The starting design was a nanobody (VHH) modelled against a flavin reductase family protein from the Terrabacteria group. Residues are numbered sequentially along each chain, not by an antibody scheme.

Target: MIIHEPLDFWSCSGEILSRLHRGGVLCSVIDQLGRPNLITLGWGLIGPFYHGHPVLAIAVTPDRFSWHALEEVPEFTIAVPDDALAEAVAFCGKRSGRDVDKFKATKLTPVPGQQVRSFAVLECPINLECRTYTRVHPPHLLLTPEHRQKDLEHQHTIYFAEVLAAYRCRTG

Starting design: QLQLVESGGGLVQAGGSLRLSCTASGSTDTMGWFRQGPGKEREFVAVIIVKDGSMYYVDSVKGRFTISRDNAKNTLYLQMNSLKSEDTAVYYCAAKQYNKELKTYWGKGTRVTVSS

Folding the sequences together gives this model.
């Protein structure tokens, strides 16, 4: 039996940011017809919102499988790895979810979420269940010459989400 | 491009049965059924993964509805038994072609009305 052991988000925030900076975190998504994917995110924002509620922002380009999943299902799980998972994190950052079942390929264990349809990752010490509350689609007002040359398919959609739950998965 | 055509909806008394069909104009990777009841949002009902035949259902229909597919005809079915008034909805066929476009293709829907 798998237990979702609660964590305090603010006690983990330094590790979350550290992993975003060092190799990235996993983002678990699920599309409207139930197909999951894992992608590696190398950037993101976290911070407090109303009443100290933790929120985060991620960015995904429209050409990614996970962009389509996030457009269909406004939920995702951020799974923060430790060093033992470096190969899995690298794999999820390089391979397309169009062609590969990322959970099977990495041998990571999907765990049903408490409040979202996206899976948590058993092997990750921190899992954050997120629900998108707004998103910002391109075209963006691009203020530097270099950025103005990006076409729409290479401009990111930014997803802002509440963190609904933070936990570690344990076998009980 | 991919076209989905549903049929088989109608009026039925509670406890009755209906079988919905959906024919796809080309190959699909995943097919499923959604429904939208009066004043409600569209909700997931069932899905089948074409490659391996795996099937998934929303809890409220488990044991009553059966999804199936005729691979030769590119036709998806939903056998609905023990129908209840809360099953009244427009039923939509949905499909994905992950190796082509990632968007969901939708049929026009077929209306199911369950009278008490």
């Amino acid at each position: 039996m798998i237990i979702h052991e609660p964590l305090d988000f603010w006690s983990c925030s330094g590790e979350i940011l550290s992993r975003l900076h060092r190799g990235g975190v996993l983002c678990s998504v699920i599309d409207q017809l139930g197909r999951p994917n894992l992608i590696t995110l190398g950037w993101g924002l976290i911070g407090p919102f109303y009443h100290g509620h933790p929120v985060l922002a991620i960015a995904v380009t429209p050409d990614r499988f996970s962009w389509h999943a996030l457009e269909e299902v406004p939920e995702f799980t951020i799974a923060v790895p430790d060093d033992a998972l470096a190969e899995a994190v690298a794999f999820c950052g390089k391979r397309s979810g169009r062609d590969v079942d990322k959970f099977k390929a990495t041998k990571l264990t999907p765990v049903p979420g408490q409040q979202v349809r996206s899976f948590a990752v058993l092997e990750c010490p921190i899992n954050l269940e997120c629900r998108t509350y707004t998103r910002v689609h391109p075209p963006h007002l691009l203020l530097t010459p270099e950025h103005r040359q990006k076409d729409l398919e290479h401009q990111h959609t930014i997803y802002f989400a509440e963190v609904l739950a933070a936990y570690r998965c344990r076998t009980g | 491009q991919l076209q989905l055509v549903e049929s088989g909806g109608g009026l039925v008394q509670a406890g009755g049965s209906l079988r919905l069909s959906c024919t796809a104009s080309g190959s699909t990777d995943t097919m499923g059924w959604f429904r939208q009841g009066p004043g409600k949002e569209r909700e997931f009902v069932a899905v089948i993964i074409v490659k391996d035949g795996s099937m998934y259902y929303v809890d409220s229909v488990k044991g009553r509805f059966t999804i199936s597919r005729d691979n030769a005809k590119n036709t998806l079915y939903l056998q609905m038994n023990s129908l209840k008034s809360e099953d009244t909805a427009v039923y939509y066929c949905a499909a994905k072609q992950y190796n082509k476009e990632l968007k969901t293709y939708w049929g026009k829907g077929t209306r199911v009305t369950v009278s008490s």

The binder gathered Thr30, Phe34, Val47 and Lys96 around Leu33, on a target loop, with Trp106 against the neighbouring Gln32. Lys96 also formed a salt bridge with target Glu72, while binder Tyr98 and Leu102 rested on Phe65 in a target helix. All structures and changes in binding described here came from computation, not experiment.

## Step 1: Y98P

Proline replaced binder Tyr98, which had hydrogen-bonded to target Asp31 and lain against Arg35 and Phe65. With this swap, predicted affinity fell steeply. The variant could not be placed reliably; proline probably both removed the ring's contacts and constrained the binding loop.

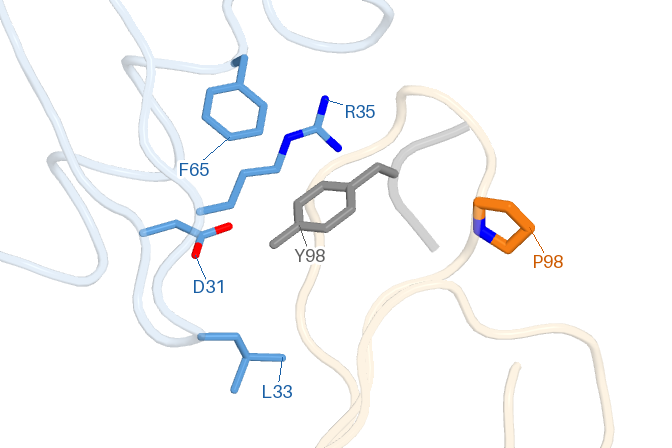
Y98P overlaid on the baseline pose, with the old side chain gray, the new one orange, and target Asp31, Leu33, Arg35 and Phe65 blue. In every panel, a dashed line is a polar contact in that particular model; the text counts only contacts that most of the models share.

## Step 2: K96Q/L102I

This pair changed binder Lys96, which touched target Asp31, Leu33 and Glu72, and binder Leu102, which touched target Phe65, His68 and Arg98. In the baseline, it appeared highly unfavorable to computed binding. No dependable pose emerged, and this step alone could not separate the two effects.

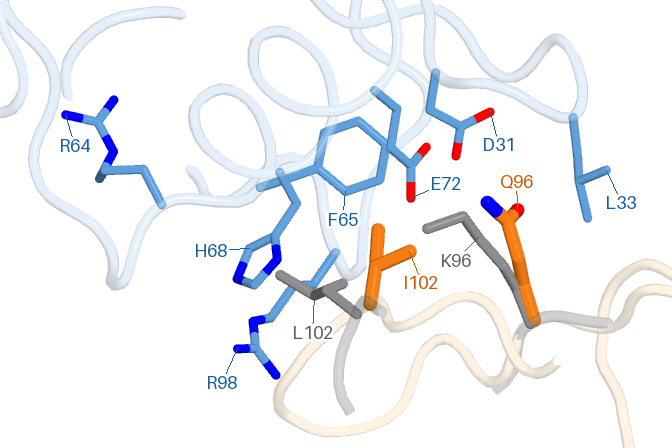
K96Q/L102I overlaid on the baseline pose near target Asp31, Phe65, His68 and Glu72.

## Step 3: K96Q

Here only binder Lys96, the partner of target Glu72, was changed. Next to the baseline, the variant was predicted to bind far worse. Its placement was uncertain, plausibly because neutral glutamine cannot form the salt bridge. This swap was enough to account for the previous result.

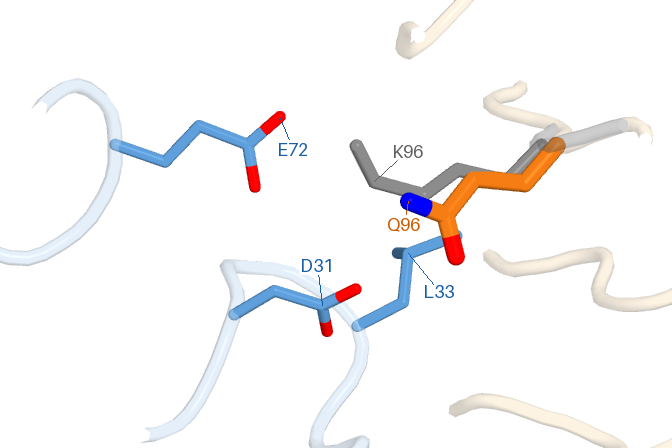
K96Q overlaid on the baseline pose beside target Asp31, Leu33 and Glu72.

## Step 4: Y98R

Arginine took the place of binder Tyr98 among target Asp31, Arg35 and Phe65. The computed verdict was weaker binding. No pose was trustworthy, but arginine may have matched Phe65 less well than an aromatic ring while bringing like charge toward Arg35.

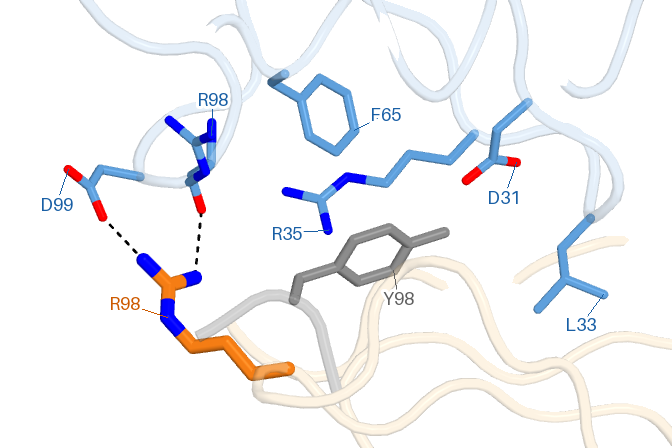
Y98R with target Asp31, Arg35, Phe65 and Arg98.

## Step 5: L102S/T104H

These swaps replaced binder Leu102, against target Phe65, His68 and Arg98, and binder Thr104, hydrogen-bonded to target Gln32 and Glu72. Relative to the baseline, modelled binding deteriorated sharply. The complex was poorly defined; lost nonpolar surface from the leucine or crowding by the histidine could have been responsible.

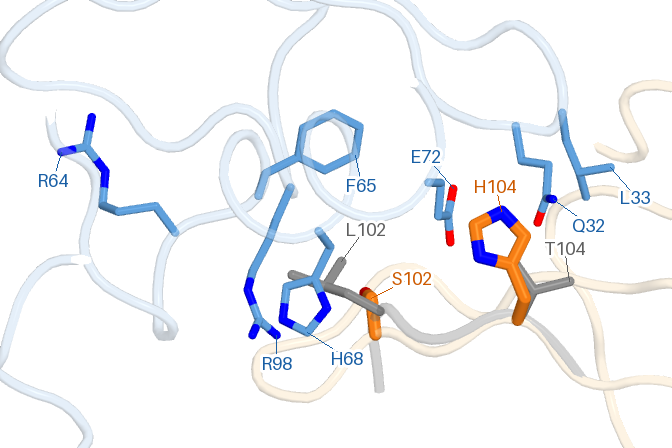
L102S/T104H overlaid on the baseline pose near target Gln32, Phe65, His68 and Glu72.

## Step 6: A95W

Binder Ala95, which only grazed target Leu33, became tryptophan. Expected affinity dropped a long way. No convincing pose remained, perhaps because the large ring disturbed the base of the loop carrying binder Lys96.

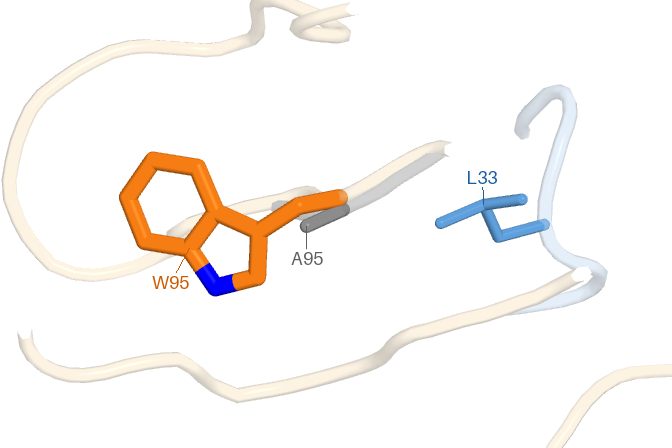
A95W overlaid on the baseline pose beside target Leu33.

## Step 7: D52S

Serine replaced binder Asp52, which had no consistent contact with the target. The swap appeared strongly favorable to predicted binding and entered the baseline.

Ser52 just brushed target Asp101 and Lys104, and the pose shifted. Binder Thr30 gained a hydrogen bond to target Arg35 and binder Phe44 reached target Leu33, while binder Leu102 left target Phe65 and Arg98. Removing a negative charge probably eased the approach to Asp101.

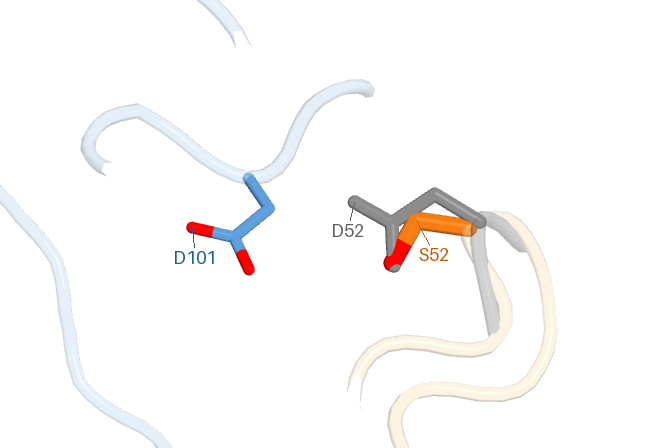
D52S near target Asp101, with the previous binder overlaid on the new pose.

## Step 8: T104R

Binder Thr104, now hydrogen-bonded to target Gln32 and touching Leu33, became arginine. Compared with the baseline, this variant was modelled as binding much worse. It had no reliable placement, and the long, charged side chain may have overfilled a site suited to a short, polar one.

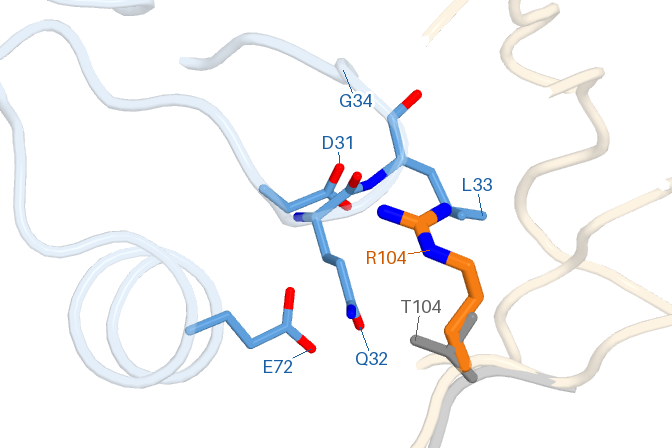
T104R overlaid on the baseline pose near target Gln32, Leu33 and Glu72.

## Step 9: T30Y/L102H

Before these swaps, binder Thr30 met target Leu33 and Arg35, and binder Leu102 leaned on target His68. The verdict on predicted binding was a large loss. The pose was unresolved, leaving tyrosine's bulk and histidine's polarity both as possible causes.

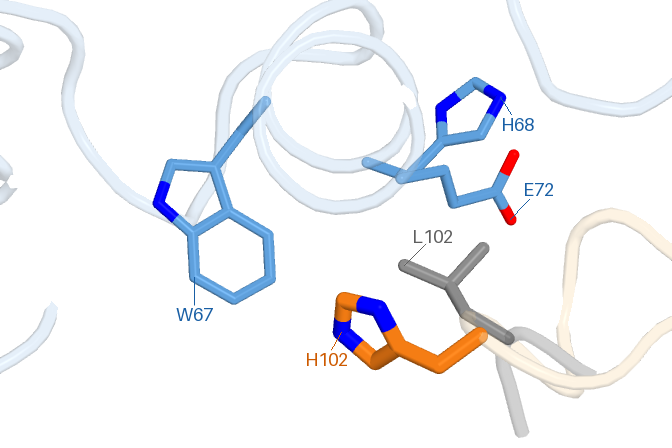
L102H overlaid on the baseline pose beside target Trp67, His68 and Glu72.

## Step 10: K96E

This swap reversed the charge of binder Lys96, which touched target Leu33 and paired with Glu72. Computed binding declined relative to the baseline. Glu96 kept the Leu33 contact but lay close to target Asp31 and Glu72, which likely repelled it. The loss was milder than for K96Q, though against a different baseline.

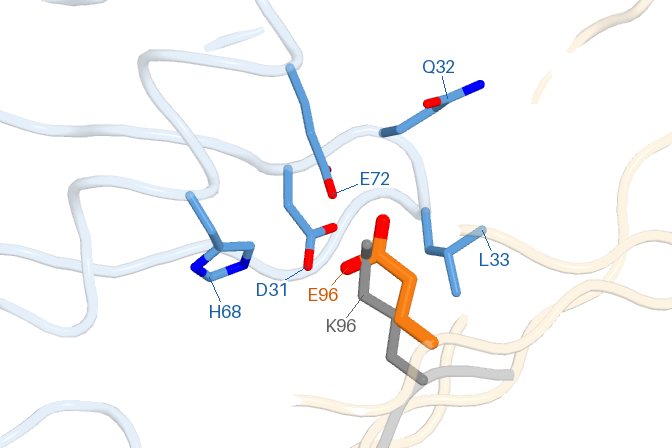
K96E among target Asp31, Leu33 and Glu72.

## Step 11: L102I

Binder Leu102, resting on target His68, became isoleucine. Predicted affinity climbed, and the swap was kept. Ile102 touched both His68 and Phe65, suggesting that its branching fitted the helix better in this pose. Binder Ala94 also met target Leu33, and the hydrogen bond to target Arg35 passed from binder Thr30 to Tyr98.

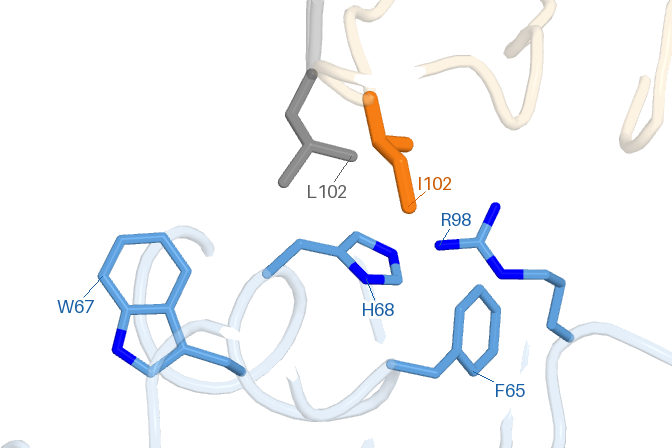
L102I with target Phe65, Trp67, His68 and Arg98.

## Step 12: S54D

Aspartate replaced binder Ser54, a hydrogen-bond partner of target Asp101. It seemed very unfavorable to modelled binding. Asp54 touched target Lys104 but sat close to the like charge of Asp101, and binder Ser52 lost a backbone hydrogen bond with Lys104. As in step 7, this patch apparently disfavored a nearby acid.

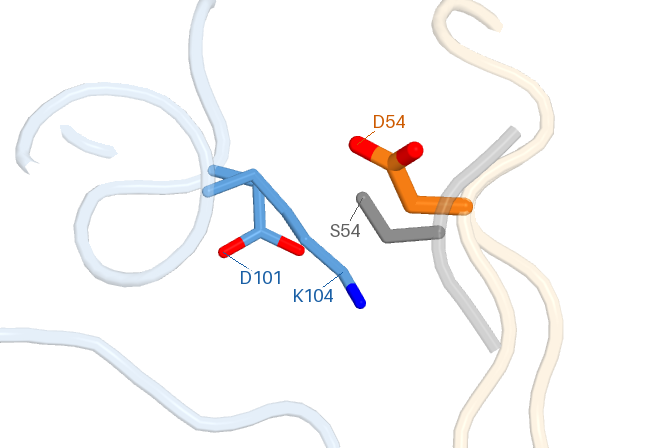
S54D beside target Asp101 and Lys104.

## Step 13: I49L/N99G

Binder Ile49 had lain against target Arg35 and Asp101, whereas binder Asn99 scarcely reached target Arg98. The double variant was predicted to bind better than the baseline and replaced it. Leu49 kept the same partners, and Gly99 made a backbone hydrogen bond to Arg98. Glycine's flexibility may have allowed that bond, although neither swap was tried alone here.

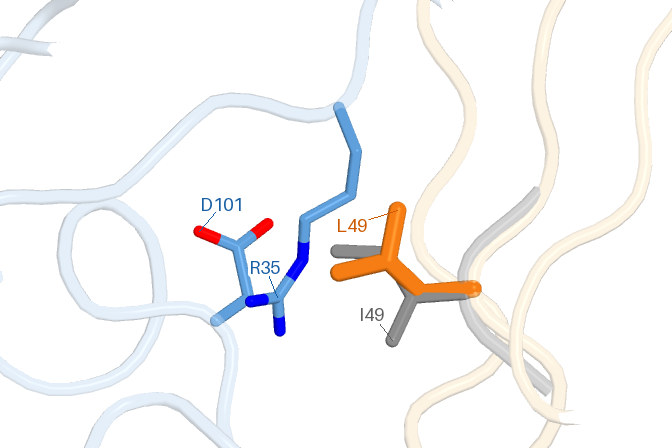
I49L beside target Arg35 and Asp101.

## Step 14: K51R/Y98Q

This pair altered binder Lys51, salt-bridged to target Asp99, and binder Tyr98, which lay against target Phe65 and Arg98. The computed verdict was much poorer binding. Arg51 retained the bridge, but Gln98 made no lasting contact and binder Gly99 lost its hydrogen bond. The missing aromatic ring was therefore the likelier cause.

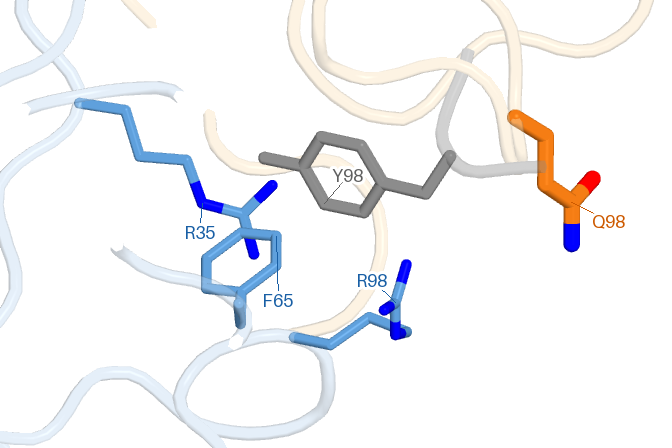
Y98Q with target Arg35, Phe65 and Arg98.

## Step 15: S54D/A94V

Binder Ser54, hydrogen-bonded to target Asp101, was changed along with binder Ala94, which touched target Leu33. Predicted binding deteriorated severely against the baseline. No clear pose was found. Repulsion from Asp101, as inferred in step 12, could have sufficed, so valine's effect remained unknown.

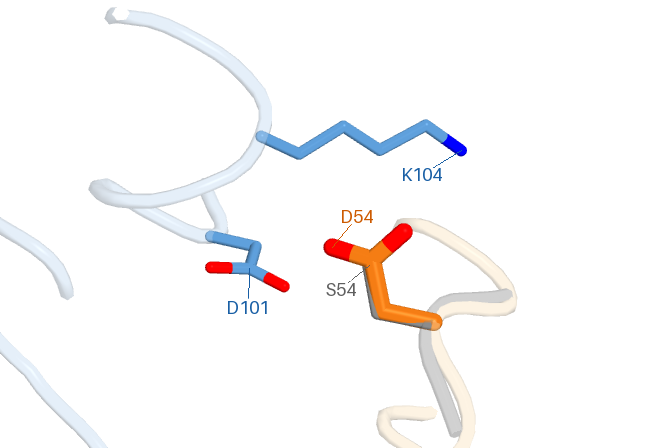
S54D overlaid on the baseline pose near target Asp101 and Lys104.

## Step 16: L49I/I102L

Two binder residues reverted: Leu49, against target Arg35 and Asp101, and Ile102, against target Phe65 and His68. Expected affinity was roughly preserved, and the baseline stood. Ile49 kept only Arg35, Leu102 met target Trp67 and His68, and binder Asp29 gained a salt bridge to Arg35. This suggested that Gly99 mattered more in step 13, and that Ile102's advantage depended on its surroundings.

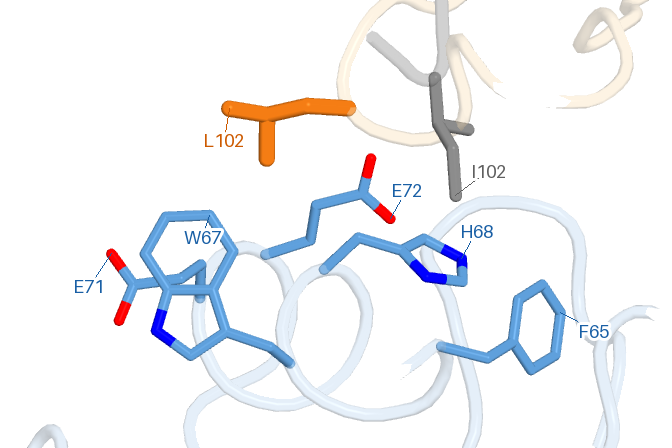
I102L with target Phe65, Trp67 and His68.

## Step 17: K51H

Histidine replaced binder Lys51, which lay against target Asp99 in a salt bridge. The swap seemed of little consequence for predicted binding and was not kept. His51 still touched Asp99 without the bridge, implying that this charge pair contributed little.

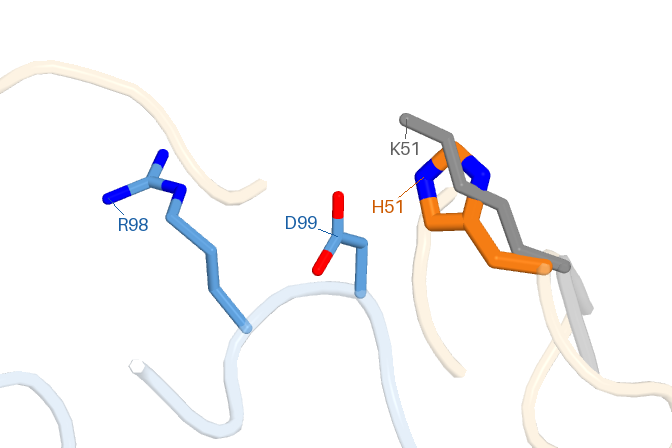
K51H beside target Arg98 and Asp99.

## The final design and the target's preferences

The best design of the series, from step 13, carried I49L/D52S/N99G/L102I. It was predicted to bind far better than the start, with a confidently modelled interface.

Final design: QLQLVESGGGLVQAGGSLRLSCTASGSTDTMGWFRQGPGKEREFVAVILVKSGSMYYVDSVKGRFTISRDNAKNTLYLQMNSLKSEDTAVYYCAAKQYGKEIKTYWGKGTRVTVSS

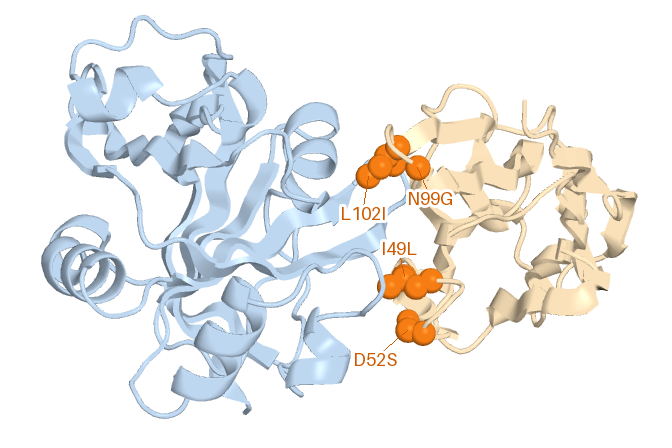
The final complex, with the target pale blue, the binder pale orange and side chains differing from the start as orange spheres.

The predictions favored a binder that surrounded target Leu33, here with Thr30, Phe34, Phe44, Ala94 and Trp106. Beside that cluster, they favored positive Lys96 facing target Asp31 and Glu72, and short, polar Thr104 bonding to target Gln32. The target's Phe65 and His68 surface suited the binder's aromatic Tyr98 and a branched, nonpolar residue at 102, with Gly99 probably helping the backbone reach target Arg98. Near target Asp101, small, neutral serines were preferred at binder positions 52 and 54, while positions 49 and 51 allowed some variation.

The predictions disfavored acids at binder positions 52, 54 and 96, loss of the charge at 96 or the ring at 98, and bulky side chains at 95 or 104.